# A helical minibinder for a staphylococcal ASCH domain

This site asked a small helical protein to match a chemically mixed surface, where acidic side chains, exposed backbone groups and hydrophobic patches lay side by side. The target was an ASCH domain-containing protein from Staphylococcus, and the binder had 94 residues in three helices. All structures and outcomes were computed rather than measured, with binding changes reflecting how a structure prediction model scored each variant's interface.

Target sequence: MAIEDYWKTFVSHYPKYQNKPYTAWQFGVDPNKLADLVKRGIKTATTSGLAFYIADQEPLPKVGDLSMVLDAQNNPICIIKNTKVYQTPFSEVSEMHAYKEGEGDRTLNYWRTVHTDFFMKEFNSINQSFSEEEIMVCEEFECIHTF

Starting binder: DFRAFVRALLRFFRAKQAEFQEYFEENFRLRRLFQKIMKLLYRSQSIARAADDDDDESDDEKREKYREFLERFLFLFKRFVEELEEFLEAEKAQ

Predicted complex (target, then binder):
Amino acid sequence: MAIEDYWKTFVSHYPKYQNKPYTAWQFGVDPNKLADLVKRGIKTATTSGLAFYIADQEPLPKVGDLSMVLDAQNNPICIIKNTKVYQTPFSEVSEMHAYKEGEGDRTLNYWRTVHTDFFMKEFNSINQSFSEEEIMVCEEFECIHTF
Amino acid sequence: DFRAFVRALLRFFRAKQAEFQEYFEENFRLRRLFQKIMKLLYRSQSIARAADDDDDESDDEKREKYREFLERFLFLFKRFVEELEEFLEAEKAQ
């Protein structure tokens, strides 16, 4: 079943989205687990590095953006809608944001440990060094449909 | 037409995802570039569908969107192929 068939099913229930574009993507690490957390309402935020939007010439996310969250095999899991987008240095990511990310014990310490490891690898992939001063793009979202 | 073109690219890259799965497990950058290409293709498909569903978009506006897609796709695809070639050469050197 193609991605567009899942979208058509969604808009049949929510016609107001019929003419809206969407993106479809996987979370950067452990996409099956993170997609399940979103589906279960536990994960309501995500964090990306601003440097990668620049390096990939990718448009920044906006409030109202619709995304289809995919599993590791690119199967649709759910649709999310961005409710808040902001930028902040890694060192200034809050306890509330870490809680909304929904990982582990949902603490800031766990979040910083996991994301430091992830970003060290990700920045190395573009020949840059990660530092806590790197600007994060933080998105908050709600799951508006599950498959 | 453009929608059919994007659909054909999506079929090609979905097949390549299965073929390259083990490469993506070993090469973070290769996986990241591949997922960026997939994200672009899905976005472009949704925009093309929205345009086809009826509209006021001129032929010039559609042509410009398709040019922008091609520039981004070729940018990402070139980087993906370069990374794949380096990965495969490194594997042969083992």

Each step made several replacements in the binder and was compared with the incumbent, the best design up to then. Residues belong to the binder unless marked as the target's.

## 1. Leu10Val and Phe75His

Leu10 in helix 1 had no steady target contact, while Phe75 in helix 3 lay against target Asp56 and Gln57. Predicted affinity increased, and both replacements entered the incumbent.

His75 kept the packing and added hydrogen bonds to target Gln57 and the backbone of target Ala55. A polar ring plausibly suited this polar patch, but Val10, though still without contact, may have contributed.

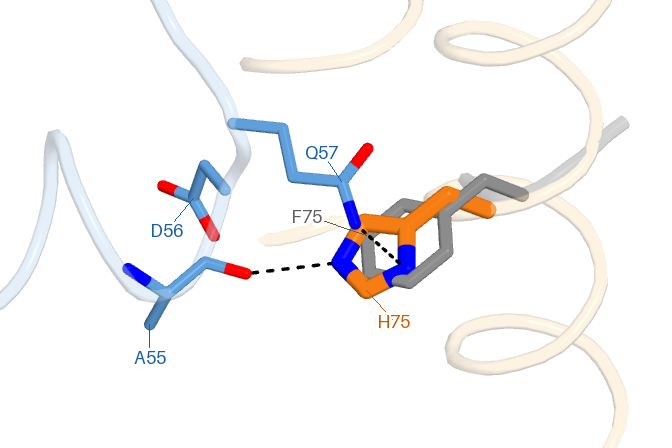
Phe75His beside target Ala55, Asp56 and Gln57, with the old side chain gray, the new one orange and target residues blue. These views use one predicted model apiece and draw its polar contacts as dashes; the text follows the consensus of the predictions, so the two can differ.

## 2. Arg32Ile and Arg43Lys

In helix 2, Arg32 formed a salt bridge with target Asp56 and also contacted target Glu122 and Ser125. Arg43 packed on target Thr23 and made a backbone hydrogen bond to it. The variant was inferior by the score and was dropped.

Ile32 lost contact, and Lys43 kept only the packing. Arg29 took up a bridge to target Asp56 but gave up its bonds to the backbone of target Asn124 and Ser125. A nonpolar residue at 32 may have been a poor match for the nearby acids.

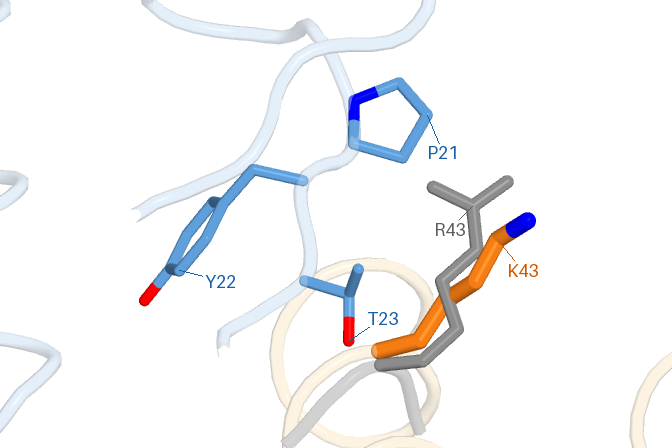
Arg43Lys with target Pro21, Tyr22 and Thr23.

## 3. Ala15Lys, Arg29Lys and Ile47Glu

Ala15 had no steady contact, and Ile47 only grazed target Pro21. Arg29 in helix 2 hydrogen-bonded to target Asn127 and the backbone of target Asn124 and Ser125. Computed binding was essentially unchanged, so the incumbent stayed.

Lys29 held only target Ser125, suggesting that arginine's wider network was dispensable. Lys15 and Glu47 stayed as detached as their predecessors.

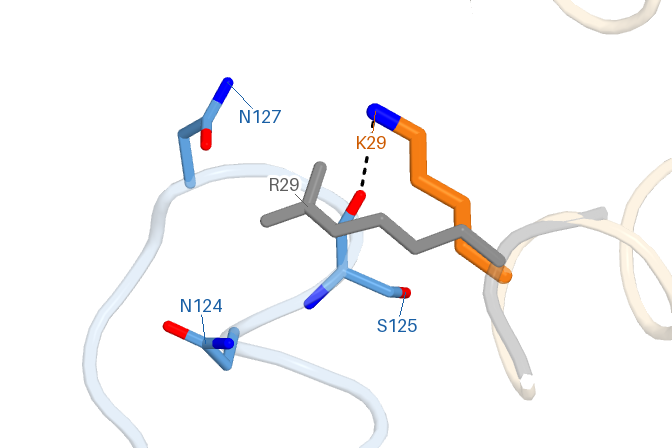
Arg29Lys with target Asn124, Ser125 and Asn127.

## 4. Arg32Lys and Ser46Asp

Arg32 bridged to target Asp56, while Ser46 in helix 2 rested on target Tyr22 and hydrogen-bonded to its backbone. This variant was expected to be a weaker binder and was set aside.

Lys32 paired with target Glu122 instead. Asp46 kept the packing but lost the bond, a likely cost because a carboxylate cannot donate a hydrogen bond as serine's hydroxyl can.

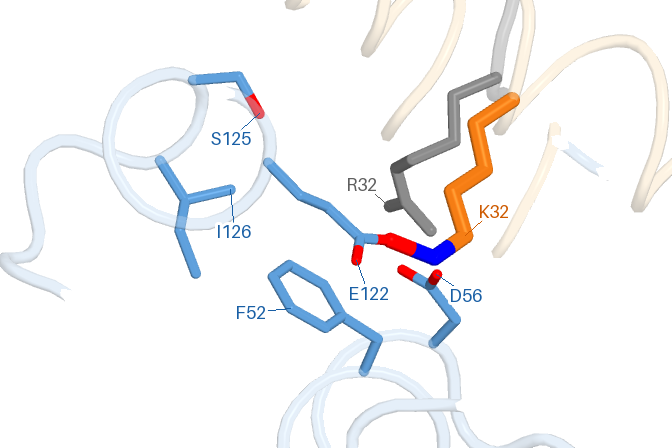
Arg32Lys with target Phe52, Asp56, Glu122, Ser125 and Ile126.

## 5. Gln45Arg, Ala50Val and Asp55Pro

In helix 2, Gln45 packed on target Glu4 and Ala50 brushed target Asn19. Asp55, in a loop, had no steady contact. The set was predicted to be advantageous, and all three replacements joined the incumbent.

Arg45 added a salt bridge to target Glu4, and Val50 packed along target Asn19, Lys20 and Pro21. Pro55 stayed out of contact. Charge pairing and a fuller fit against the target loop were both plausible gains, though neither was tested alone.

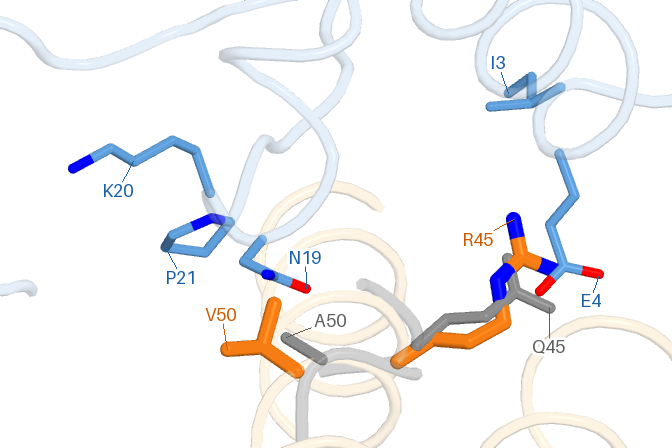
Ala50Val and Gln45Arg with target Ile3, Glu4, Asn19, Lys20 and Pro21.

## 6. Tyr42Phe and Arg49Tyr

In helix 2, Tyr42 lay against target Ile3 and Ala24, and Arg49 hydrogen-bonded to the backbone of target Gln18 and Lys20. Computed binding went down sharply, and the pair was discarded.

Phe42 kept the packing and reached target Leu70, but Tyr49 lost contact. Arginine's long reach and multiple donors probably suited those backbone carbonyls, although the missing hydroxyl at 42 could also have mattered.

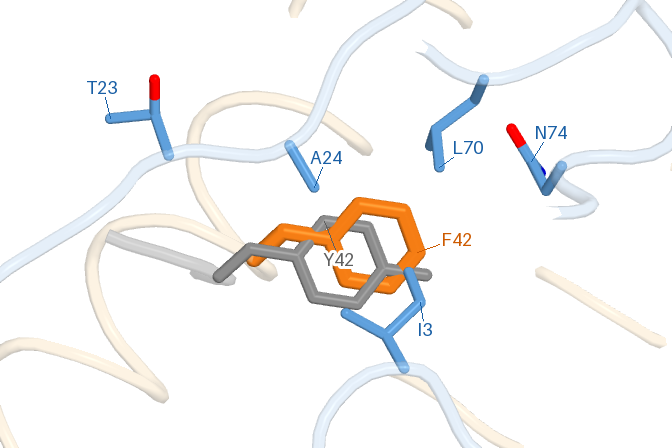
Tyr42Phe with target Ile3, Thr23, Ala24, Leu70 and Asn74.

## 7. Ala51Met, Glu71Arg and Glu89Ala

Ala51 and Glu89 had no steady contact, and Glu71 in helix 3 just reached target Gln57. The replacements were predicted to be tolerated but were not adopted.

Arg71 gained a hydrogen bond to target Gln57, which apparently added little at this edge of the interface. Met51 and Ala89 found no partner.

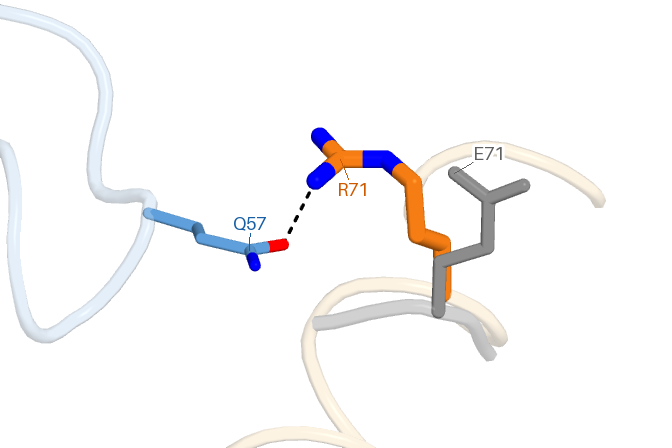
Glu71Arg with target Gln57.

## 8. Arg29Lys, Asp56Glu and Arg67Glu

Arg29 bonded to target Asn124, Ser125 and Asn127, whereas the binder's own Asp56 and Arg67 had no steady contact. Predicted affinity held level, leaving the incumbent in place.

Lys29 merely packed on target Ser125, again suggesting that the hydrogen bonds were optional. Neither new glutamate engaged the target.

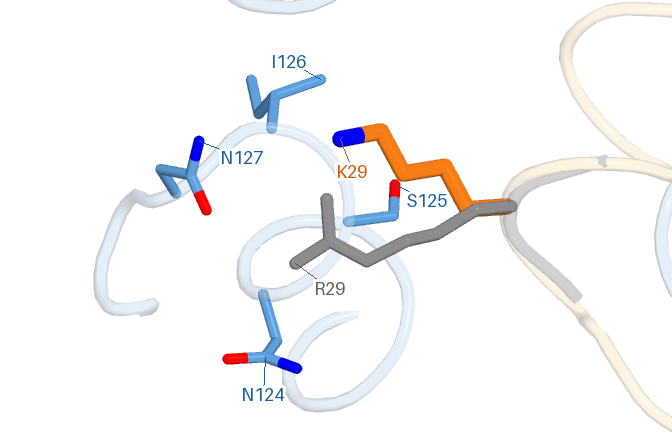
Arg29Lys with target Asn124, Ser125, Ile126 and Asn127.

## 9. Arg11Ala and Arg29Lys

Arg11 in helix 1 had no steady contact, and Arg29 held its network around target Ser125. The score put this variant on a par with the incumbent, which was retained.

Lys29 packed on target Ser125 and bonded to its backbone, which seemed to suffice. Ala11 remained out of contact.

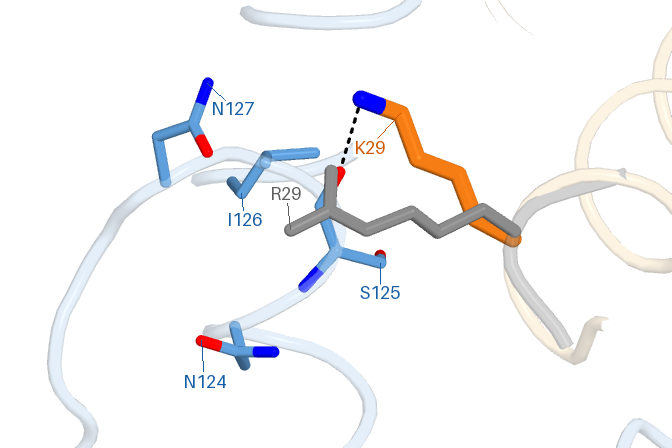
Arg29Lys near target Asn124, Ser125, Ile126 and Asn127.

## 10. Ser46Tyr, Val50Asn and Leu76Glu

Ser46 bonded to the backbone of target Tyr22, Val50 covered target Asn19 to Pro21, and Leu76 in helix 3 packed on target Asp56. The combination was predicted to be severely damaging and was rejected.

Tyr46 and Glu76 had no steady contact, and Asn50 only skimmed target Pro21. Lys36 also lost its bridge to target Glu58. Bulk at 46, poorer packing at 50 and repulsion between Glu76 and target Asp56 could each have contributed.

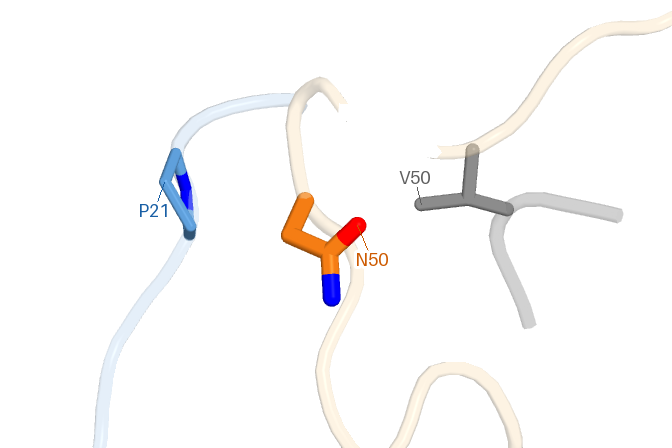
Val50Asn with target Pro21, the old binder laid onto the new pose.

## 11. Arg29Lys, Arg31Ala and His75Phe

Arg29 bonded around target Ser125, Arg31 to the backbone of target Gly28, and His75 to target Ala55 and Gln57. Computed binding hardly moved, and the incumbent stood.

Lys29 and Phe75 kept packing without hydrogen bonds, Ala31 lost contact, and Arg79 lost its bridge to target Asp56. These polar contacts seemed dispensable, which cast doubt on crediting histidine for the gain in step 1.

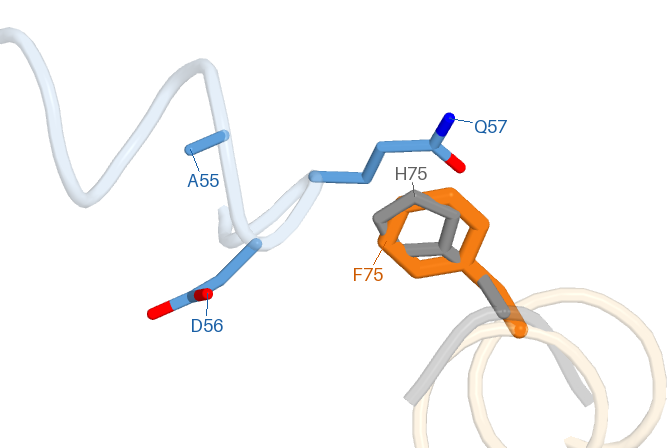
His75Phe with target Ala55, Asp56 and Gln57.

## 12. Ser46Glu, Ile47Trp and Arg79Lys

Ser46 bonded to the backbone of target Tyr22, and Ile47 grazed target Pro21. Arg79 in helix 3 bridged to target Asp56 and bonded to the backbone of target Ala55. Predicted affinity decreased steeply, and nothing was carried forward.

Glu46 packed on target Pro21 and Tyr22 without the hydrogen bond, Trp47 added no contact, and Lys79 kept only the backbone bond. Since the bridge from 79 had vanished harmlessly in step 11, losing serine's small donor was the likelier cause.

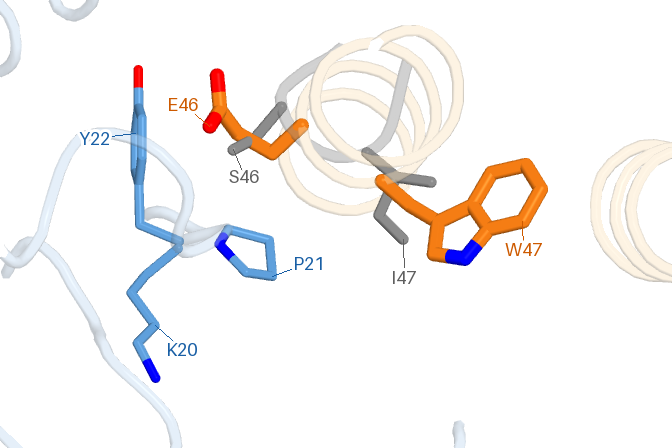
Ser46Glu and Ile47Trp with target Lys20, Pro21 and Tyr22.

## 13. Phe24Ala and Glu71Arg

Phe24 in helix 1 had no steady target contact, and Glu71 lay just within reach of target Gln57. By the score the pair was inferior, so it was not kept.

Neither new residue held the target, and their own contacts did not explain the result. Arg71 had been tolerated in step 7, so removing the ring at 24 may have disturbed the binder's internal packing.

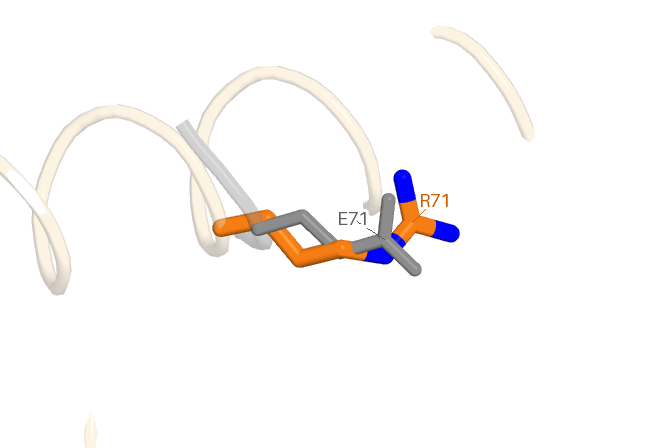
Glu71Arg, with no target residue close enough to be drawn.

## 14. Arg29Gln, Arg32Tyr and Val50Tyr

Arg29 and Arg32 both bonded to target Ser125, Arg32 also bridged to target Asp56, and Val50 packed on target Asn19 to Pro21. The variant was expected to be a much weaker binder and was abandoned.

Gln29 bonded to target Ser125 and Tyr32 to target Asp56, both without a charge. Tyr50 no longer reached target Pro21, and neighboring Arg49 lost its bonds to the target backbone. The large ring may have displaced this end of helix 2, though the lost charges could share the blame.

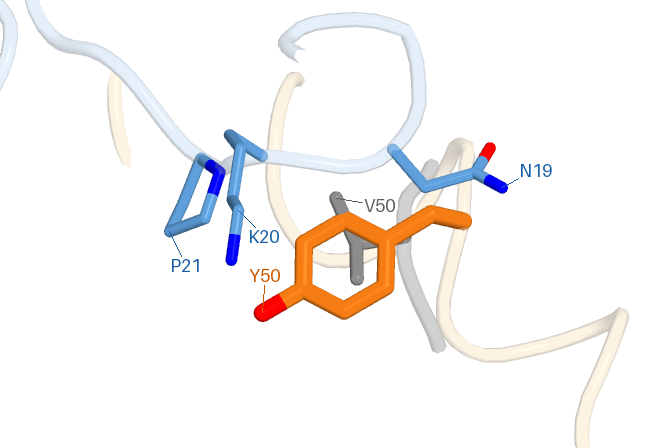
Val50Tyr with target Asn19, Lys20 and Pro21.

## 15. Tyr42Phe and Arg45Lys

Tyr42 packed on target Ile3 and Ala24, while Arg45 both lay against target Glu4 and bridged to it. Computed binding went down heavily, and the incumbent remained.

Phe42 kept its packing and Lys45 kept the bridge, though the packing at 45 and Arg7's bridge to target Glu4 were lost. Such modest changes explained the drop poorly. Tyr42Phe, shared with step 6, pointed tentatively to a role for the hydroxyl.

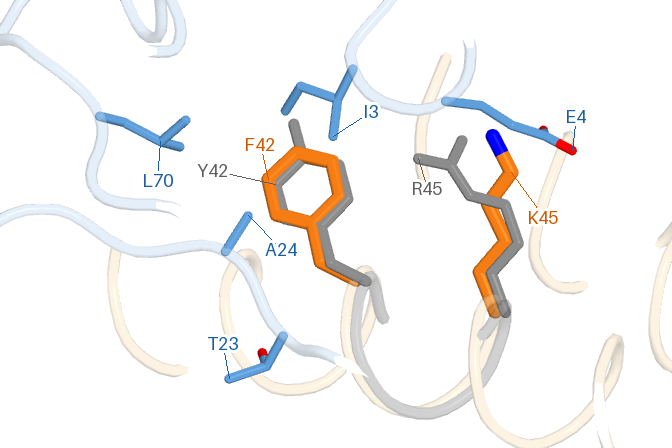
Tyr42Phe and Arg45Lys with target Ile3, Glu4, Thr23, Ala24 and Leu70.

## 16. Ala51Met and Phe87His

Neither Ala51 in helix 2 nor Phe87 in helix 3 had a steady target contact. Predicted affinity stayed about the same, and the pair was not taken up.

Both new residues also lay outside the interface, which probably explained the indifference.

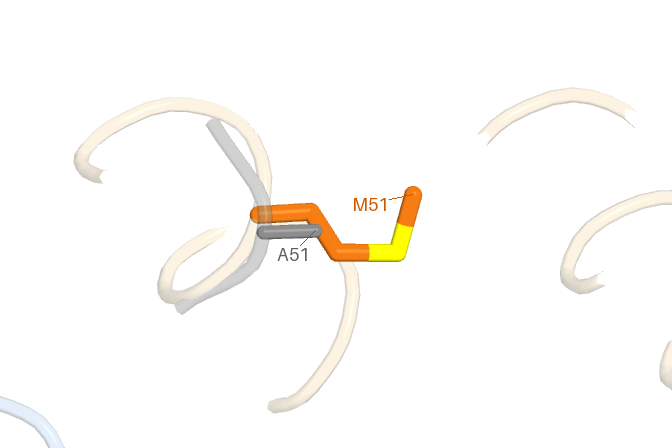
Ala51Met, with no target residue near enough to be drawn.

## 17. Arg32Lys, Arg43Leu and Arg45Tyr

Arg32 bridged to target Asp56 and Arg45 to target Glu4. Arg43 held target Thr23 but sat near the like charge of target Lys62. The set was predicted to be tolerated, without displacing the incumbent.

Lys32 only brushed target Glu122, while Arg29 bridged to target Asp56. Leu43 kept the packing and backbone bond without the like charge, and Tyr45 packed on target Met1 and Glu4. These gains may have offset the lost bridges. Tolerance of Lys32 also made Ser46Asp the likelier liability in step 4.

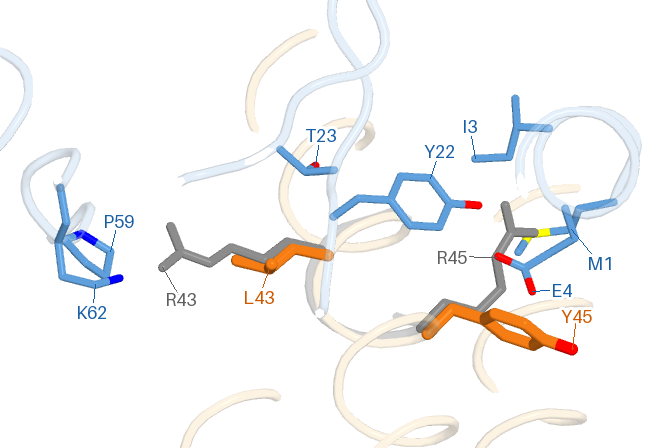
Arg43Leu and Arg45Tyr with target Met1, Ile3, Glu4, Tyr22, Thr23, Pro59 and Lys62.

## The resulting design

The best design came from step 5 and carried Leu10Val, Gln45Arg, Ala50Val, Asp55Pro and Phe75His. It was superior to the start by the score, with a confidently predicted interface.

Final binder: DFRAFVRALVRFFRAKQAEFQEYFEENFRLRRLFQKIMKLLYRSRSIARVADDDPDESDDEKREKYREFLERFLHLFKRFVEELEEFLEAEKAQ

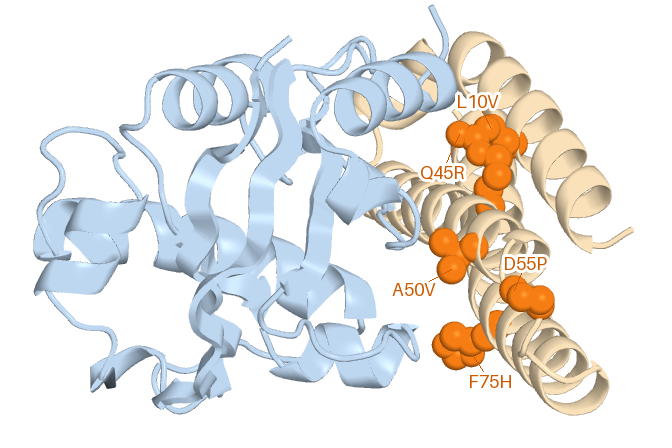
The final complex, with the target pale blue, the binder pale orange and side chains that differ from the start as orange spheres.

## What the target wanted

Helix 2 carried most of the modelled interface, and its later turns appeared most sensitive, although no replacement was tested alone. The predictions favored tyrosine at 42 against target Ile3 and Ala24, a small hydrogen-bond donor at 46 against target Tyr22, arginine at 49 for the target backbone, and compact, nonpolar valine at 50. Position 45 seemed to need packing on target Glu4, from arginine or possibly tyrosine.

Around target Asp56 and Glu58, the favored design offered positive charge from Arg32, Lys36, Lys39 and Arg79, with Leu76 and a ring at 75 packing alongside. Lys36 and Lys39 were never varied. Lysine at 29, alanine at 31 and leucine at 43 were predicted to be tolerated.

The predictions argued against acidic or bulky residues at 46, phenylalanine at 42, tyrosine at 49, and asparagine or tyrosine at 50. More tentatively, they disfavored an uncharged residue at 32, an acid at 76 and removal of the ring at 24.